# Reshaping a nanobody against a cyanobacterial DUF3349 protein

The target is a DUF3349 domain-containing protein from Cyanobacteriota: MQITVLPHLQSKYKLIQNAFPKGIESQSYLPLLALLSEEMSDRNLAEVVAYYSGKDYSLVLNDVYRVQSIDVPAPEAIANLKERLLVCGYKQWLEEG

The starting nanobody, numbered sequentially rather than by an antibody scheme: EVQLVESGGGLVQPGRSLTLSCAASGFTLSNNLSGWYRQAPGKQRELVAAIFTGNTFYADSVKGRFTISRDNAKNSIYLQMNSLRPEDTALYYCAAEEVTGRRSIRYWGQGTQVTVSS

The predicted pose of the binder on its target:
């Protein structure tokens, strides 16, 4: 079921919604930003994640920059999260986009 | 103590079918990511099929031939493997991820051997 988010980000929002139906777990937050930052613009990623989580856009955008430099998550954490996203349509999402 | 116990492996001829089972104890599968992985000798372990909530995933090499399912009452997942090919020969592992509080822990079974040959 879609909620109010910008039309061009709806598929990205749906992926996150499917993968985190009870909200983004604290241990998943930075790995999620790191994984998706490879596949979408930093601003679009921050917008979708901020909207889903209720976090401030500027704070999430800062976190997107941090995972690319000083807070790079463990490769295993990113890989495990990628497997969850694959179940939730990540491969199709990448191909559409 | 968390345990994942696989069963159902064996030696079969090409074109035949097998059903793998994985029973979980010590945690509940129903809202957690779980699935089947396989590792052939000399190769890296690969994801075969997974289930999370109402969604399923299949590797391209098995899509259309394998079906993952979950029985929440039995706290188990299954892999129905049809039209088996020699390249499906591998040690098959059940795995599941448990999220508790602020932690995510992945559990692995011991593996069950599937051998497809004449």
């Amino acid at each position: 079921m879609q909620i109010t988010v910008l039309p061009h980000l709806q598929s990205k929002y749906k992926l996150i919604q499917n993968a985190f139906p009870k909200g983004i777990e604290s241990q998943s937050y930075l790995p999620l930003l790191a994984l998706l930052s490879e596949e979408m613009s930093d601003r679009n990623l921050a917008e979708v994640v901020a909207y889903y989580s209720g976090k401030d856009y500027s704070l999430v955008l800062n976190d997107v920059y941090r995972v690319q430099s000083i807070d790079v998550p463990a490769p295993e954490a990113i890989a495990n999260l990628k497997e969850r996203l694959l179940v939730c349509g990540y491969k199709q999402w990448l191909e559409e986009g | 103590e968390v345990q994942l116990v696989e069963s159902g492996g064996g030696l079969v001829q090409p074109g035949r079918s097998l059903t793998l089972s994985c029973a979980a104890s010590g945690f509940t599968l129903s809202n957690n990511l779980s699935g089947w992985y396989r590792q052939a000798p000399g190769k890296q372990r690969e994801l075969v099929a997974a289930i999370f909530t109402g969604n399923t995933f299949y590797a391209d090499s098995v899509k259309g031939r394998f079906t993952i399912s979950r029985d929440n009452a039995k706290n188990s997942i299954y892999l129905q493997m049809n039209s088996l090919r020699p390249e499906d020969t591998a040690l098959y592992y059940c795995a599941a991820e448990e999220v508790t509080g602020r932690r995510s822990i992945r559990y692995w079974g011991q593996g069950t051997q599937v051998t497809v040959s004449s």

Every structure and every judgment of binding here comes from prediction, with nothing measured.

## 1. N31W

N31, in CDR1, has no steady contact with the target. When N31W is introduced, the predicted complex is weaker, and the starting design stays the running best. The mutant cannot be placed reliably, so contacts do not explain the loss.

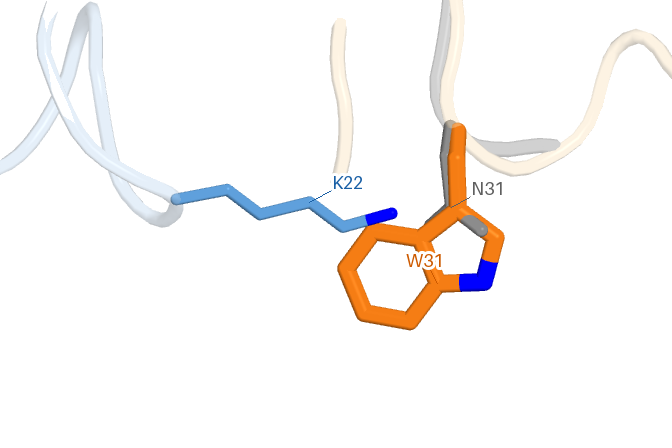
N31W near target K22, with the old side chain gray, the new one orange and the target's residues blue. The close-ups each come from a single predicted structure, whose polar contacts are dashed; the text follows the consensus of the predictions, so the two can differ.

## 2. V99Y+R106S

In CDR3, V99 rests on target E25, while R106 lies against target N80 and forms a salt bridge with target E83. For the V99Y+R106S variant, the interface is predicted to bind far worse, and the pair is dropped. No convincing pose emerges. Losing the salt bridge is a plausible cause, though the bulkier tyrosine could also contribute.

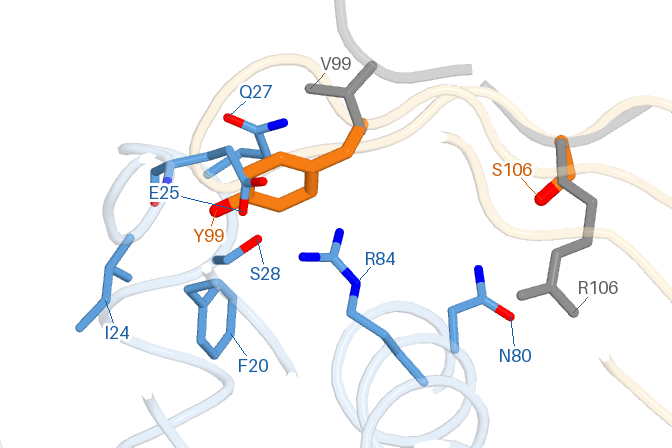
V99Y+R106S laid onto the earlier design's pose, near target E25, Q27, N80 and R84.

## 3. N55L+G101Q

N55 in CDR2 contacts target V87, and G101 in CDR3 only grazes target Q27. For the binder carrying N55L+G101Q, the modelled association is favored over the running best, so both substitutions go forward.

L55 keeps target V87 and adds target N18 and C88. Q101 leans on target E25 and hydrogen-bonds through its backbone to target S26. The binder's T100 backbone gains a bond to target Q27, while its E97 loses a salt bridge to target R84. Either more nonpolar burial or a better-seated loop could account for the gain.

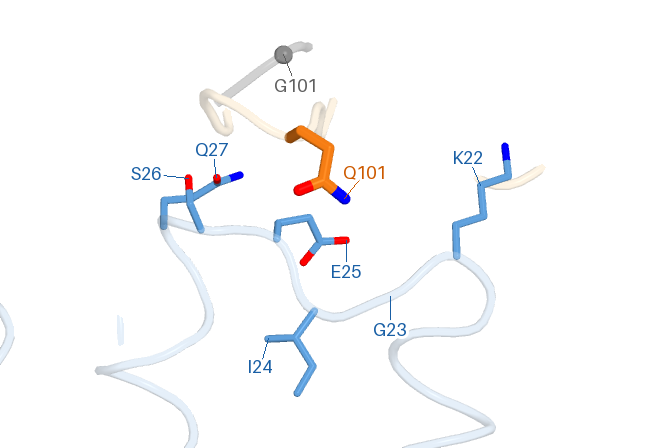
G101Q beside target E25, S26 and Q27.

## 4. F52Y+F57W

Both rings belong to CDR2: F52 sits among target A19, P21, R84, V87 and C88, and F57 covers target L86 and V87. Predicted binding after F52Y+F57W is stronger, making this the running best.

Y52 gives up target P21, keeps the other contacts, and hydrogen-bonds to target R84 and the backbone of target A19. W57 covers the same pair as before. The hydroxyl probably satisfies polar groups at the edge of a greasy patch, but the larger indole may share the credit.

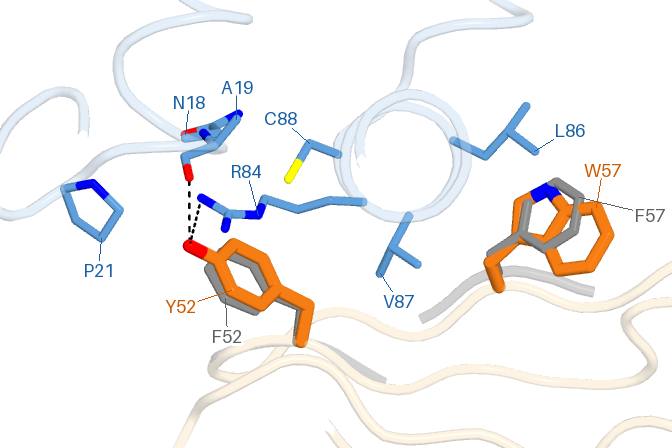
F52Y+F57W with target A19, R84, L86, V87 and C88.

## 5. L33K+T100L

L33 in CDR1 lies against target E83 and R84, and T100 in CDR3 bonds through its backbone to target Q27. When L33K+T100L is introduced, the computed complex is much weaker, and neither substitution is kept. Its geometry is uncertain. Lysine may be poorly tolerated so near target R84, despite the neighboring glutamate, but it is not tested alone.

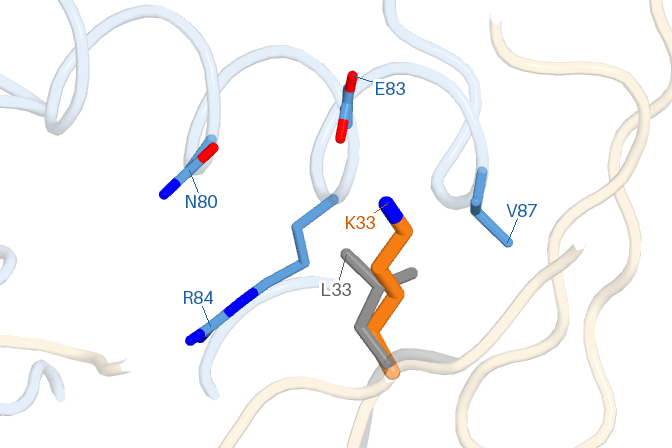
L33K laid onto the earlier design's pose, near target N80, E83, R84 and V87.

## 6. T56V+W57M

In CDR2, T56 just brushes target V87, while W57 covers target L86 and V87. The T56V+W57M variant is predicted to bind far worse and is set aside. Both new residues keep the old partners, although framework L47 loses its contact with target E83. Flexible methionine may be a poor replacement for a flat ring, but the contacts hardly explain so large a drop.

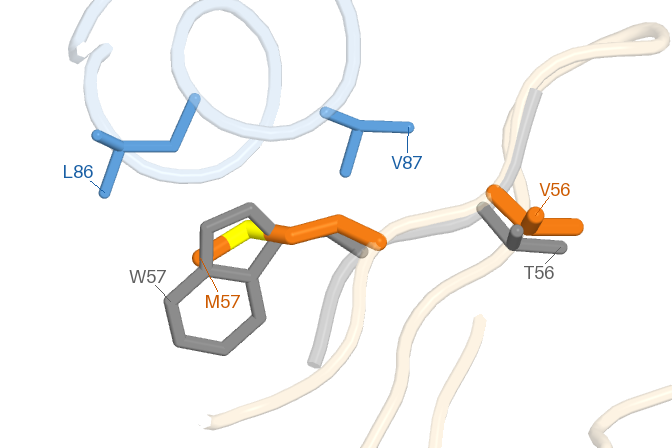
T56V+W57M beside target L86 and V87.

## 7. R106N

R106 rests against and hydrogen-bonds to target N80, besides pairing with target E83. For the binder carrying R106N, the predicted association is strongly disfavored relative to the running best, so arginine stays. The mutant has no dependable pose. This single substitution shows that the position matters, presumably because asparagine lacks the reach and charge for the salt bridge.

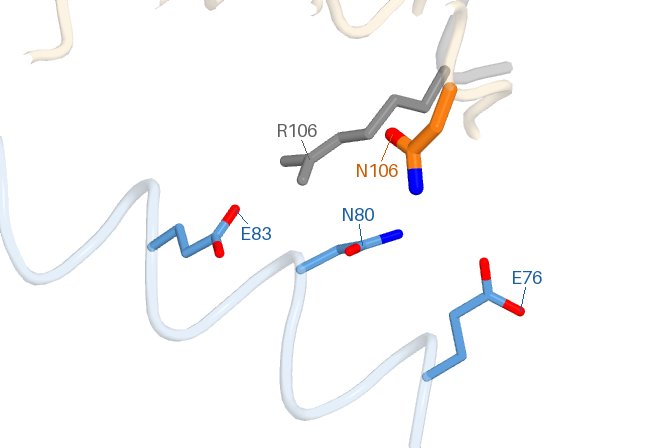
R106N laid onto the earlier design's pose, near target E76, N80 and E83.

## 8. R102N+S104H

R102 and S104, in CDR3, each make only glancing contact with target Q27. Computed binding after R102N+S104H is about the same, and the running best stands. H104 settles against target Q27, and the N102 backbone bonds to that glutamine, while the T100 backbone lets go of it. This looks like an even trade of hydrogen bonds.

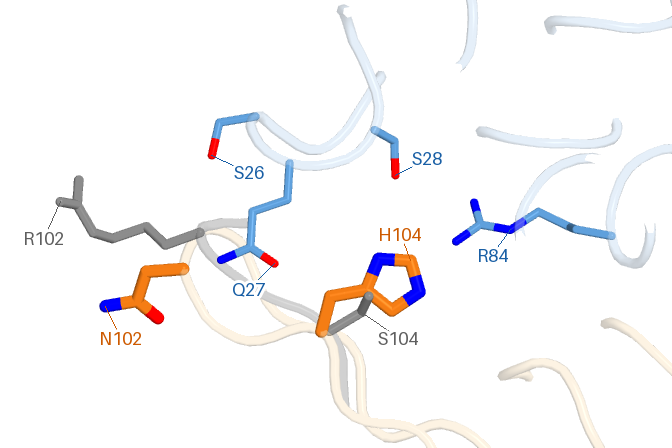
R102N+S104H with target S26, Q27, S28 and R84.

## 9. Y52F+R106F

Y52 hydrogen-bonds to target A19 and R84, and R106 engages target N80 and E83. When Y52F+R106F is introduced, the modelled complex is far weaker, and the pair is discarded.

Both phenylalanines still touch the target, but the hydrogen bonds and salt bridge at these positions are gone. Binder L47 leaves target E83, and binder E97 regains its bridge to target R84. Packing alone apparently cannot replace the polar contacts, though each substitution's share is unresolved.

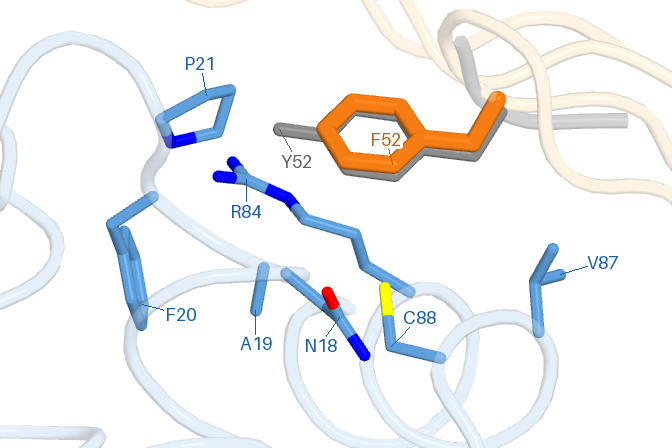
Y52F among target A19, P21, R84, V87 and C88.

## 10. W57H+Q101G

W57 lies over target L86 and V87, and Q101 holds target S26 through its backbone. For the W57H+Q101G variant, the interface is expected to bind worse, so neither is adopted. H57 keeps both partners. G101 still bonds to target S26 but loses the backbone-to-backbone link, and binder L47 slips off target E83. A smaller, more polar ring or a floppier loop could be responsible.

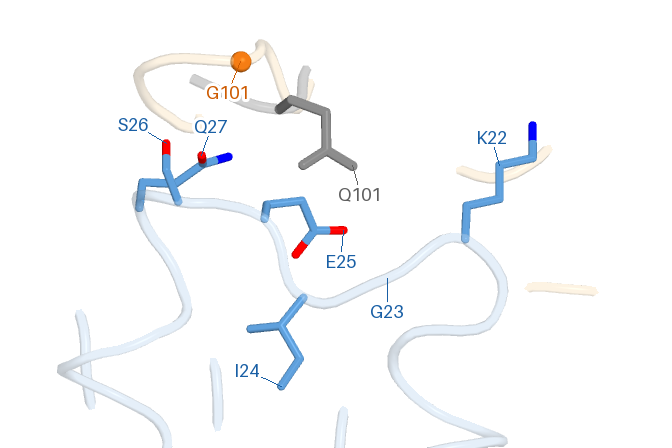
Q101G beside target E25, S26 and Q27.

## 11. A50L+R102N

A50 in CDR2 scarcely reaches target V87, and R102 skims target Q27. For the binder carrying A50L+R102N, the predicted association is on par with the running best, which is retained. L50 presses against target E83 and V87, and N102 hydrogen-bonds to target S26, but binder Y52 loses its bond to target R84. The gains and the loss may cancel.

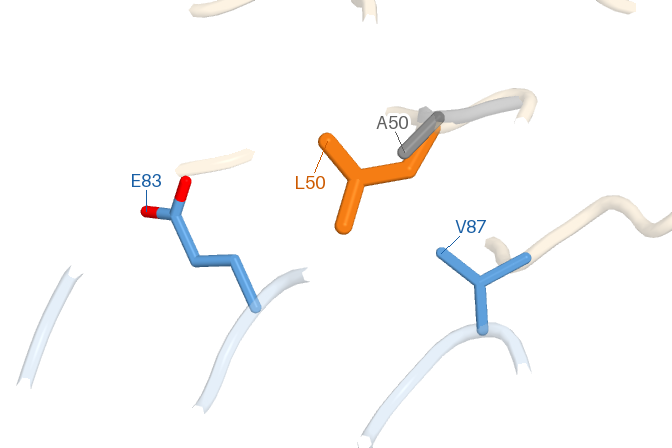
A50L next to target E83 and V87.

## 12. Y52Q+Q101T

Y52 nestles among target A19, R84, V87 and C88, while the Q101 backbone bonds to target S26. Predicted binding after Y52Q+Q101T is much weaker, and the mutant goes no further. There is no trustworthy pose to inspect. Glutamine can hydrogen-bond but probably cannot fill the ring's place, and branched threonine might also disturb CDR3.

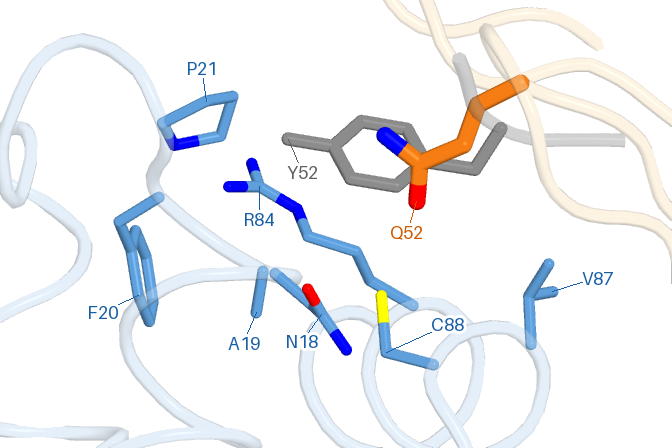
Y52Q laid onto the earlier design's pose, among target A19, P21, R84, V87 and C88.

## 13. S104T

S104 makes only marginal contact with target Q27. The S104T variant is predicted to bind better and becomes the running best. T104 now hydrogen-bonds to target Q27. Serine also has a hydroxyl, so the added methyl likely helps by holding that group in a useful orientation.

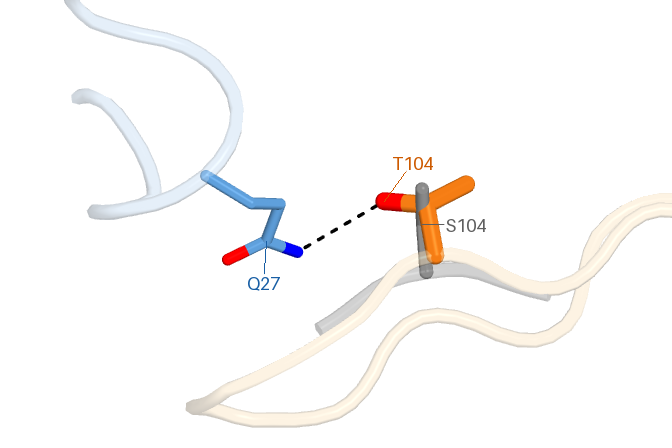
S104T beside target Q27.

## 14. R102S

R102 sits at the fringe of target S26 and Q27. When R102S is introduced, the computed complex is about as tight, and the running best is unchanged. Serine touches the same residues just as lightly, suggesting that neither length nor charge matters much here.

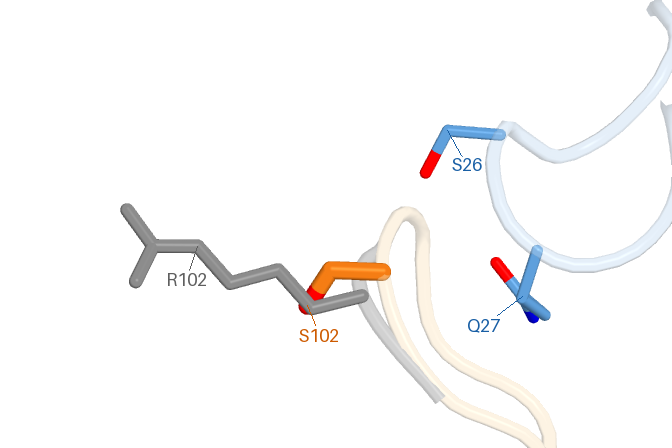
R102S near target S26 and Q27.

## 15. Y52L+T104L

Y52 supplies packing and hydrogen bonds around target A19 and R84, and T104 bonds to target Q27. For the binder carrying Y52L+T104L, the modelled association is heavily disfavored relative to the running best, and both are rejected. The nanobody finds no well-defined placement. Leucine removes a hydroxyl at each site and the ring at 52, any of which might matter.

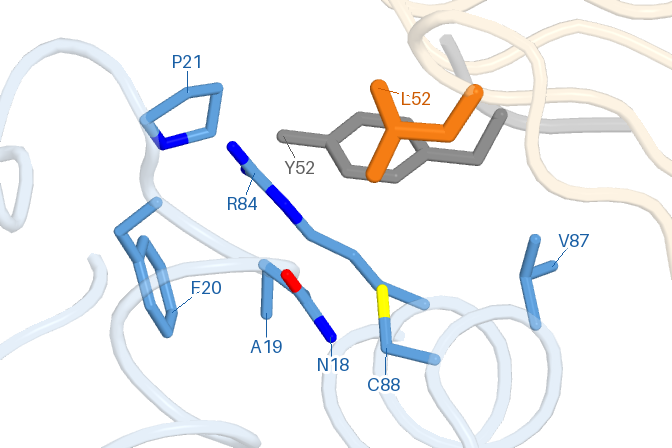
Y52L among target A19, P21, R84, V87 and C88.

## 16. T100G

T100 reaches target Q27 through a backbone hydrogen bond. Predicted binding after T100G is essentially the same, and threonine stays. Glycine makes the same bond, which probably explains why the side chain is dispensable.

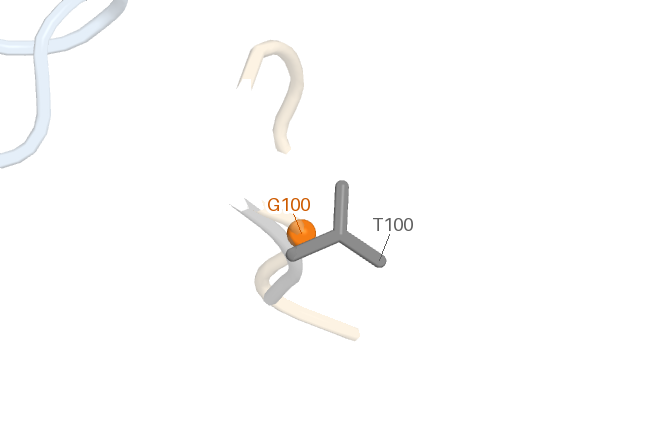
T100G, with no target residue close enough to be drawn.

## What this target wants

The best design overall is mutant 13, which carries F52Y+N55L+F57W+G101Q+S104T. It has a confidently modelled interface and is predicted to bind far better than the start.

Its sequence: EVQLVESGGGLVQPGRSLTLSCAASGFTLSNNLSGWYRQAPGKQRELVAAIYTGLTWYADSVKGRFTISRDNAKNSIYLQMNSLRPEDTALYYCAAEEVTQRRTIRYWGQGTQVTVSS

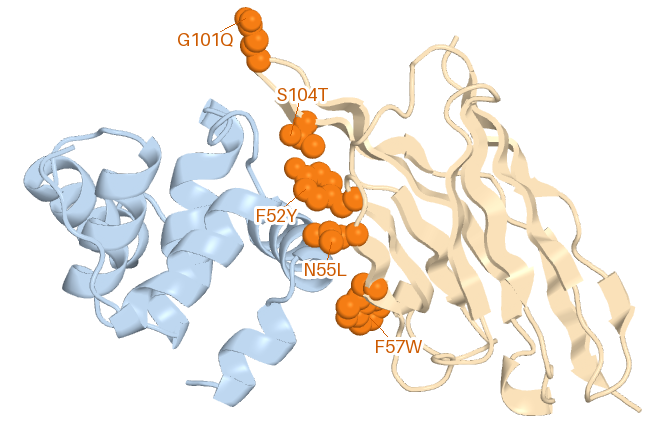
The final complex, with the target pale blue, the binder pale orange and side chains that differ from the start as orange spheres.

The predictions favor a CDR2 that covers the target's nonpolar helical patch at L86, V87 and C88. The best combination is tryptophan at binder position 57, leucine at 55 and tyrosine at 52, whose hydroxyl can also reach target A19 and R84. Each of these substitutions arrives in a pair, so its individual worth is inferred.

At target N80 and E83, the predictions favor a long, positive side chain, arginine at binder position 106. Binder L33, Y37 and L47 also gather around target E83, and binder D60 pairs with target K91, though none of these four is varied alone.

Along target E25 to Q27, the favored CDR3 rests V99 on the glutamate, bonds through the backbone at 100, 101 and 103, and has threonine at 104, the only gain traced to one substitution. Smaller side chains are tolerated at 100 and 102.

The predictions argue against replacing binder R106 or placing tryptophan at 31. On the evidence of paired substitutions, they also disfavor lysine at 33, a nonaromatic residue at 52, and methionine or histidine at 57.